Mutating an antibody Fv against a phosphopantetheine binding protein

The target, a phosphopantetheine binding protein from the Terrabacteria group: MRDQTVVDVVFEEWRSALGAEHPAEDDDFFAAGGDSQLALQMVSRIERRLDIRFPLEVLFIEGTLGSVLNACEERVSA

The starting Fv: VH: EVKLDETGGGLVQPGRPMKLSCVASGFNMNLGLTNWVRQSPEKGLEWVAQITPADYRSETYYSDSVKGRFTISRDDSKSSVYLQMNNLRAEDMGIYYCTSIQAKIEYWGQGTLVTVSA VL: DVVMTQTPLSLPVSLGDQASISCRSSQSLLYYGTNSVLHWYLQKPGQSPKLLIYKVSNRHSGVPDRFSGSGSGTDFTLKISRVEAEDLGVYFCSQYQEGQQTFGGGTKLEIK

Structure prediction before any mutation:
Amino acid sequence: MRDQTVVDVVFEEWRSALGAEHPAEDDDFFAAGGDSQLALQMVSRIERRLDIRFPLEVLFIEGTLGSVLNACEERVSA
Amino acid sequence: EVKLDETGGGLVQPGRPMKLSCVASGFNMNLGLTNWVRQSPEKGLEWVAQITPADYRSETYYSDSVKGRFTISRDDSKSSVYLQMNNLRAEDMGIYYCTSIQAKIEYWGQGTLVTVSA
Amino acid sequence: DVVMTQTPLSLPVSLGDQASISCRSSQSLLYYGTNSVLHWYLQKPGQSPKLLIYKVSNRHSGVPDRFSGSGSGTDFTLKISRVEAEDLGVYFCSQYQEGQQTFGGGTKLEIK
């Protein structure tokens, strides 16, 4: 079961970065038109709002919304 | 042309320092995860150090084998990353590659040879 | 540390043969709900390693479809359906987690 605070923050920041209206967990940040600068900006805001340190390799290598959500949930629980 | 160029390798005596440089052309290395990876016949490929993007606090990580002896750093104005290697040992000998990971793309340089010999 | 073990260390083949290379990790590579952290590299003689397969089974740009990757958890396989001369070199698997990367020991694909 996903943490609703994490879902709300990550979905909001993902939508803001990409302009996507209905993101799905299989969506890939870079295939959806994101670039490295947008990625870093999005992750910085997520880190600040959730008070976590995000593992950048998740976004730069895996890149899916689901993988970002999973990483954030793990870091909030740590 | 998109590439990474390593420089600074050569022959060094044990216990002495050496500084490697990595310069990117054709892309902005400051937006990516930059690594040093070395290769020797005995140990194969071995990750050495990482620095995170400049816009993301430039955090540094080191393998246990080099921690306390090596320092990774960047100069954002030159699109360059460096590896300061102090107190070099025979086991540090090898080809040192610079790599950069961003936007699901992975760049590798051609490597620079570090030889440690008395 | 995650230890990556490749077999075989040397794989002599004739051109046109099928080749199969195994990579096993000391821990599950199911990272944040996926196996996305397992990659394969090819290092041709005199060159740096180059990415071949990323996230277990995805071919990097320009990689022929005779290369395929599979596996999950701790056991992964790279297959070459019909070896060509340009495929010769050393193959490495790797994983990348928590800001660290580890590599397998390599498998040398060479002519009999």

The site is mostly helical. Target F30, L40, L56, F60 and I61 offer hydrophobic surface, alongside polar S36 and charged D28, E47, R53, E57, E62, E74 and R75. Residues are numbered sequentially along each chain, not by an antibody convention.

All structures and outcomes here are computed, and none has been confirmed by experiment. Each mutant is built on and compared with the reference, the best design so far, which is initially the starting Fv.

What is the effect of heavy-chain A103→L / light-chain Y32→G on affinity for the target?

Prediction: Affinity decreases sharply. The leucine keeps alanine's contact with target F30 and adds D35. Glycine gives up tyrosine's broad packing and its hydrogen bonds to target N70 and R75. Heavy-chain Q102 also loses its hydrogen bond to target S36, so the harm could come from either chain.

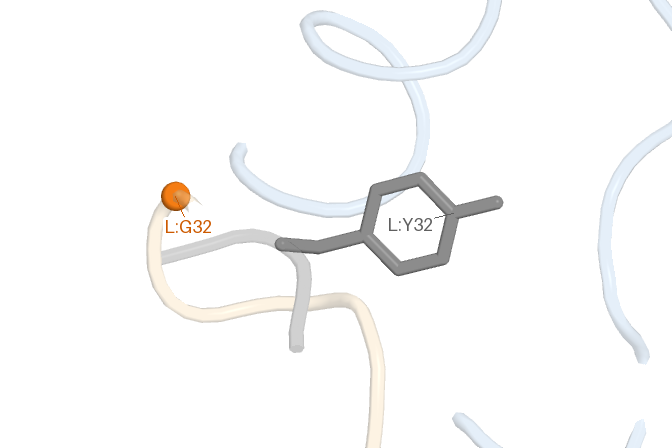
Light-chain Y32→G, with the old binder laid onto the new pose and no target residue near enough to draw; close-ups show old side chains gray, new ones orange and target residues blue. These views use one predicted model apiece and draw its polar contacts as dashes; the text counts only contacts that most of the models share.

Is light-chain S36→G / Y96→F affinity-enhancing, affinity-reducing or neutral?

Prediction: Affinity-reducing. Phenylalanine, lacking tyrosine's hydroxyl, stays against target I61 but leaves E57. The glycine only grazes target E62, where light-chain T34 gains a hydrogen bond. That gain may be outweighed by heavy-chain contacts lost at target S36, L40 and F60.

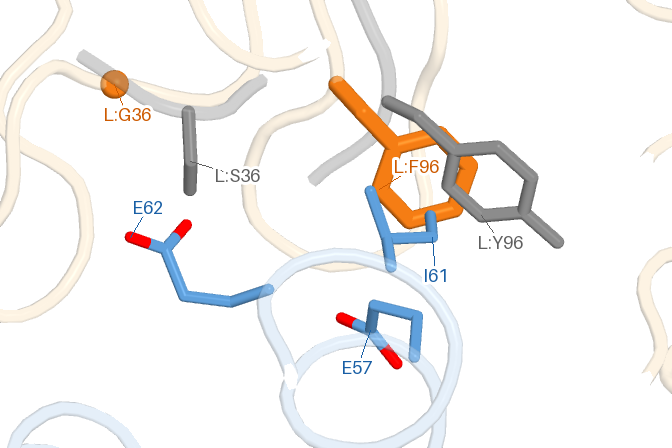
Light-chain S36→G / Y96→F with target E57, I61 and E62.

Would you expect heavy-chain I101→F / A103→S to loosen the binder's hold?

Prediction: Yes, it loosens greatly. Both CDR-H3 changes look useful locally: phenylalanine rests on target I61, which isoleucine only brushes, and serine keeps target F30 while hydrogen-bonding to S36. However, heavy-chain Q102 loses its own bond to that serine on the target, and heavy-chain L31 and L33 leave target L40 and L56, which may cost more.

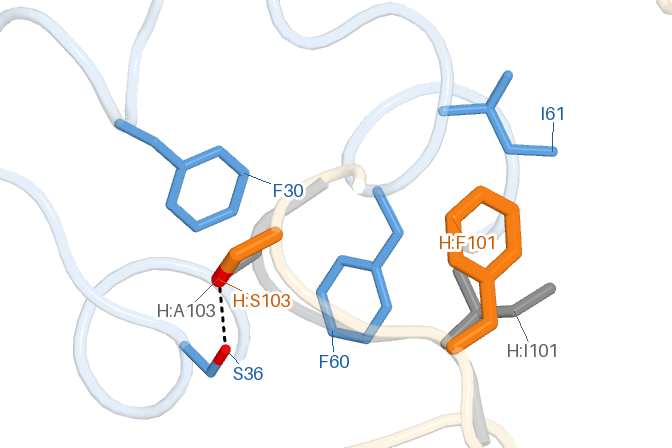
Heavy-chain I101→F / A103→S with target F30, S36, F60 and I61.

Should you expect heavy-chain L31→W / L33→G to boost binding?

Prediction: No, expect a steep decline. In the reference, the first of these CDR-H1 leucines lies against target S36, Q37 and L40, and the second against L56, E57 and F60. Tryptophan merely skims target S36, and glycine makes no lasting contact. One is plausibly too bulky and the other too small to cover this surface.

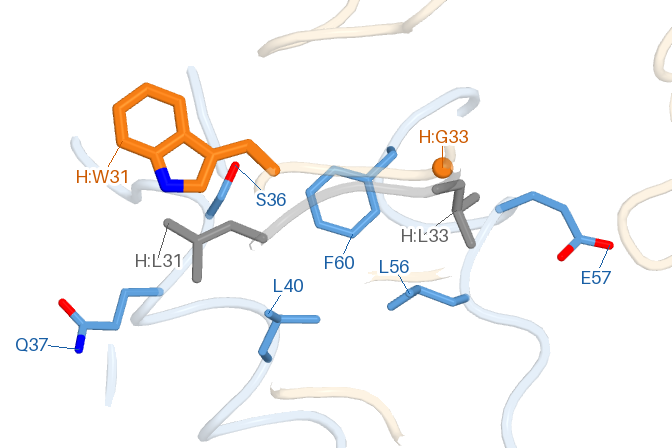
Heavy-chain L31→W / L33→G with target S36, Q37, L40, L56, E57 and F60.

Would heavy-chain R57→L / light-chain Y31→H disrupt binding?

Prediction: Yes, binding is weakened. Uncharged leucine cannot replace arginine's salt bridge from CDR-H2 to target E47. In CDR-L1, histidine loses tyrosine's hydrogen bond to target E57 and its packing against V58, and scarcely reaches E74. Either loss could contribute.

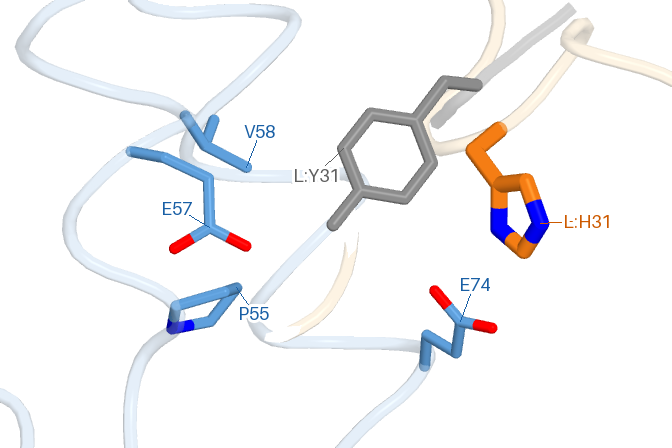
Light-chain Y31→H with target P55, E57, V58 and E74.

How does heavy-chain E59→D / light-chain S36→R affect affinity?

Prediction: Affinity decreases. The shorter aspartate preserves the salt bridge to target R53. The arginine, replacing a serine with no stable contact, only brushes target E62. The cost may be indirect: heavy-chain Q102 loses its bond to target S36, and light-chain Y32 comes off target P55 and V58.

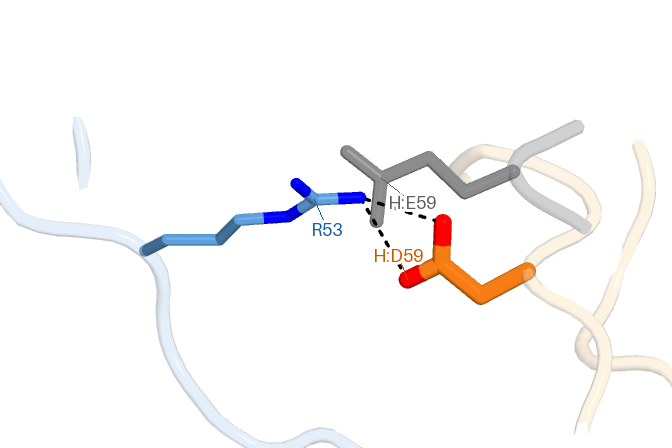
Heavy-chain E59→D with target R53.

How would you classify heavy-chain L31→H / Q102→Y: affinity-enhancing, affinity-reducing or neutral?

Prediction: Strongly affinity-reducing. The more polar histidine retains target S36 and Q37 but loses hydrophobic L40. Tyrosine reproduces neither glutamine's hydrogen bond to target S36 nor its packing against F60, and neighboring heavy-chain A103 leaves target F30. A rigid ring may fit poorly in this part of CDR-H3.

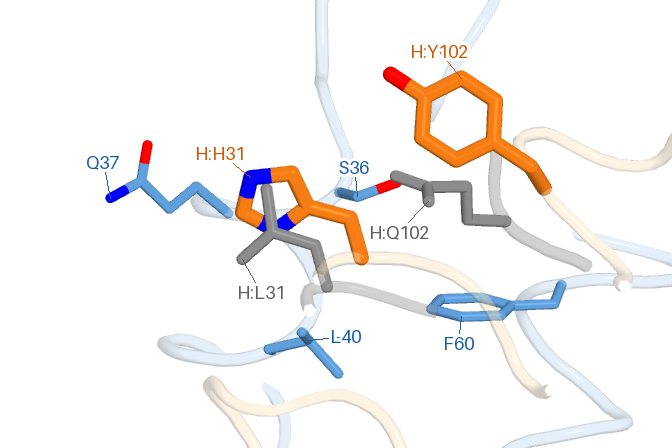
Heavy-chain L31→H / Q102→Y with target S36, Q37, L40 and F60.

Would you expect heavy-chain A103→I / light-chain Y96→I to loosen the hold on the target?

Prediction: Yes, by a wide margin. The heavy-chain isoleucine reaches target F60 as well as F30, but adjacent heavy-chain Q102 loses both its contact with target F60 and its bond to S36, which suggests crowding. The light-chain isoleucine keeps target E57 and loses I61.

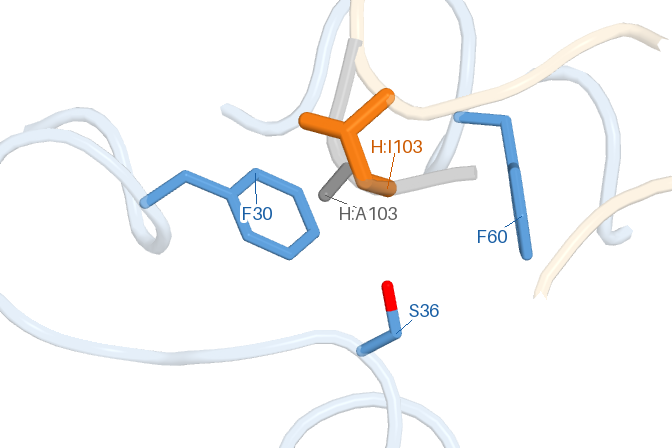
Heavy-chain A103→I with target F30, S36 and F60.

Is heavy-chain L33→A / R57→L likely to boost binding?

Prediction: No, expect a large decline. The mutant cannot be placed reliably on the target, so its contacts are unknown. Trimming the leucine that covers target L56, E57 and F60 while removing the salt bridge to E47 probably takes away two supports at once.

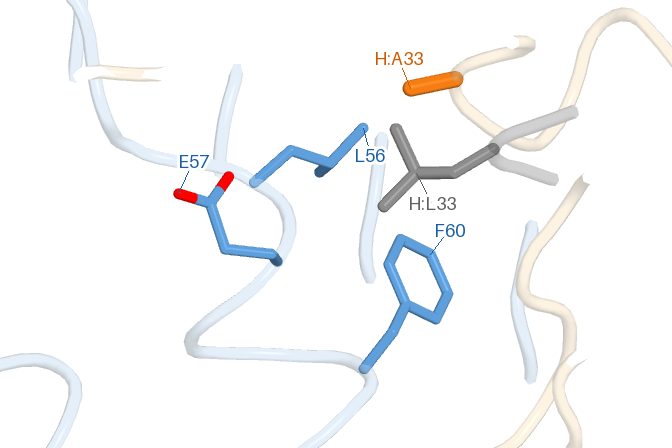
Heavy-chain L33→A with target L56, E57 and F60.

Would light-chain Y32→N / Y96→W disrupt binding?

Prediction: No, it enhances binding, and this mutant becomes the reference. Asparagine trades tyrosine's extensive contacts for packing against target E74, while tryptophan keeps target E57 but not I61. These local changes do not explain the gain. It may come from a resettled interface, in which heavy-chain Y61 hydrogen-bonds to target R53, heavy-chain I101 meets target I61, and light-chain Y54 meets target E62.

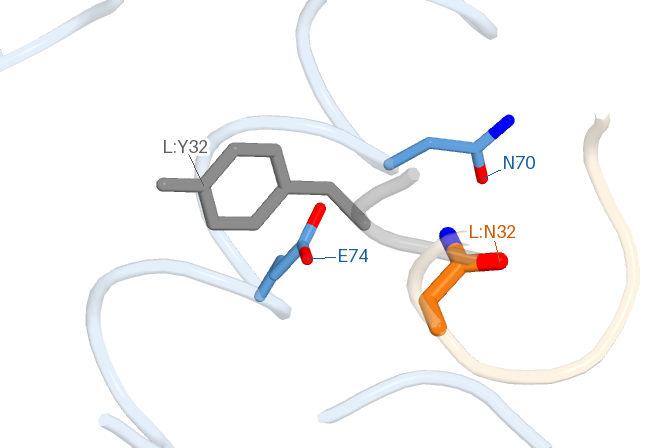
Light-chain Y32→N with target N70 and E74, the old binder laid onto the new pose.

What does heavy-chain R57→F / light-chain N32→T do to affinity?

Prediction: Affinity falls steeply. Phenylalanine forfeits the salt bridge to target E47 and finds no steady partner, while threonine has only a glancing contact with target E74, where asparagine packs. Heavy-chain Y61 also loses its bond to target R53. Leaving target E47 without a positive partner again looks costly, though that change is not tested alone.

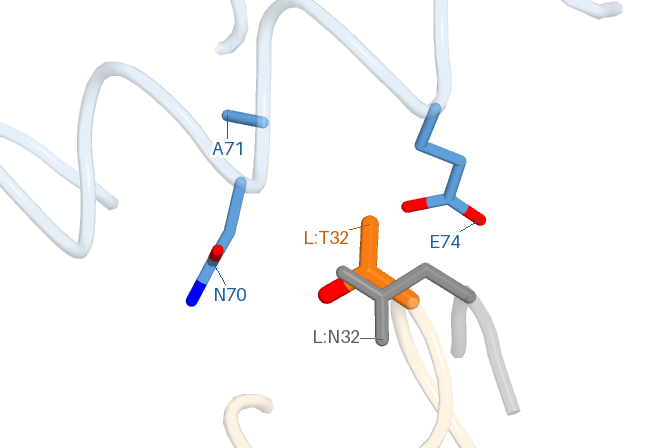
Light-chain N32→T with target N70, A71 and E74.

Is heavy-chain Y56→H / E59→R affinity-enhancing, affinity-reducing or neutral?

Prediction: Affinity-enhancing, and both mutations join the reference. Histidine keeps tyrosine's hydrogen bonds to target E47 and the F54 backbone, along with its contact with L56. It gives up target V43 and L40, but heavy-chain D55 now covers the latter. The new arginine takes over the salt bridge to target E47 from heavy-chain R57. It also lies against target R53, glutamate's former salt-bridge partner, and the like charges appear to be tolerated.

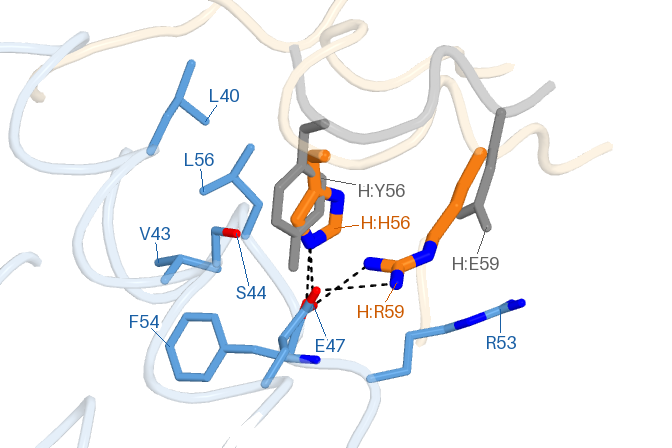
Heavy-chain Y56→H / E59→R with target L40, V43, E47, R53, F54 and L56.

Would you expect heavy-chain Q102→Y / light-chain Y31→Q to loosen the binder's hold?

Prediction: Yes, it loosens markedly. Light-chain Y31 rests on target E74 in the current reference, and glutamine does likewise. The heavy-chain tyrosine is the likelier cause: once more, the bond to target S36 and the packing against F60 disappear, and heavy-chain A103 leaves target F30.

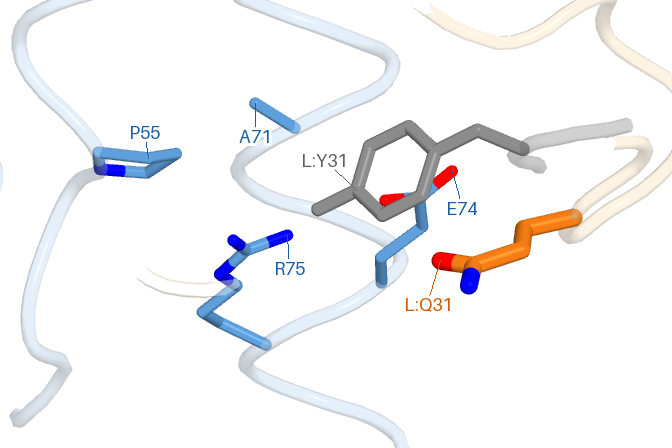
Light-chain Y31→Q with target P55, A71, E74 and R75.

Should you expect a boost in binding from heavy-chain G32→E / light-chain K55→W?

Prediction: No, expect a sharp decline. Tryptophan in CDR-L2 reaches target V58 and S67 but sacrifices lysine's salt bridge to E62. Glutamate finds no stable contact where glycine grazes target F60. Hydrogen bonds from heavy-chain H56 to target F54 and from heavy-chain Q102 to target S36 also vanish, suggesting a wider disturbance.

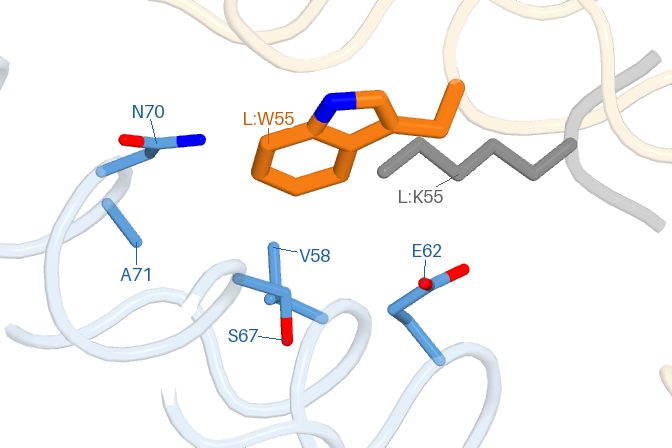
Light-chain K55→W with target V58, E62, S67, N70 and A71.

Would heavy-chain G32→L / light-chain Y31→T disrupt binding?

Prediction: Yes, severely. Threonine replaces packing against target E74 with a hydrogen bond, and leucine makes no lasting contact. Heavy-chain L31 shifts from target L40 to Q37, and heavy-chain Q102 stops packing against target S36. Both replacements of this glycine accompany large predicted losses, so CDR-H1 may need its small size or backbone freedom.

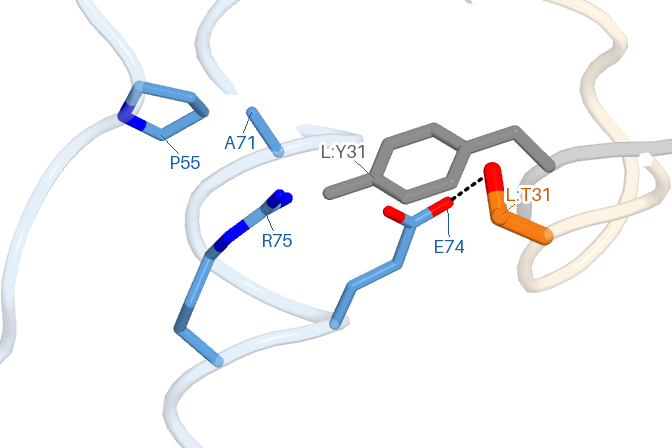
Light-chain Y31→T with target P55, A71, E74 and R75.

The best design overall carries heavy-chain Y56→H / E59→R and light-chain Y32→N / Y96→W. It is predicted to bind far better than the starting Fv, with a confidently modelled interface.

Its sequence: VH: EVKLDETGGGLVQPGRPMKLSCVASGFNMNLGLTNWVRQSPEKGLEWVAQITPADHRSRTYYSDSVKGRFTISRDDSKSSVYLQMNNLRAEDMGIYYCTSIQAKIEYWGQGTLVTVSA VL: DVVMTQTPLSLPVSLGDQASISCRSSQSLLYNGTNSVLHWYLQKPGQSPKLLIYKVSNRHSGVPDRFSGSGSGTDFTLKISRVEAEDLGVYFCSQWQEGQQTFGGGTKLEIK

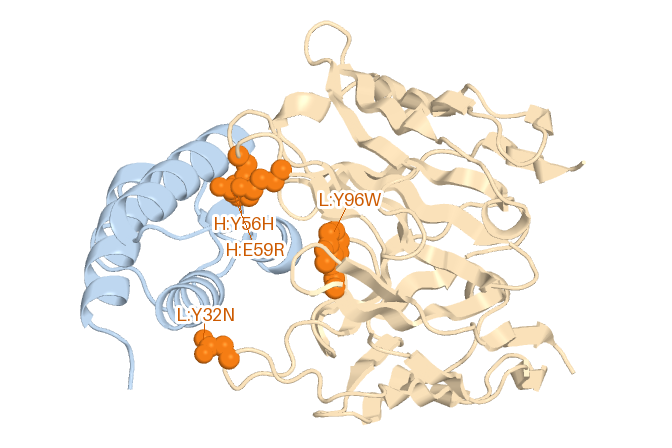
The final complex, target pale blue and binder pale orange, with side chains that differ from the start as orange spheres.

Because the mutations come in pairs, preferences at single positions are inferences. The predictions favor a hydrophobic center in which heavy-chain L31, L33, P53 and I101 cover target L40, L56 and F60. They also favor glycine at heavy-chain 32, a glutamine at heavy-chain 102 to hydrogen-bond with target S36, and a small alanine at heavy-chain 103 against target F30. On the light chain, W96 lies against target E57 and I61 in the final model, tyrosine remains preferred at position 31, and position 32 can do without a ring.

Around this center, the predictions favor complementary polar groups: heavy-chain H56 and a CDR-H2 arginine for target E47, and light-chain K55 for target E62. Salt bridges from heavy-chain K104 to target D28 and from light-chain E98 to target R75 are present too, though no mutant probes them. The changes to avoid are those that add bulk to heavy-chain 31, 32 or 101–103, shrink heavy-chain L33, or leave target E47 or E62 without a positive partner.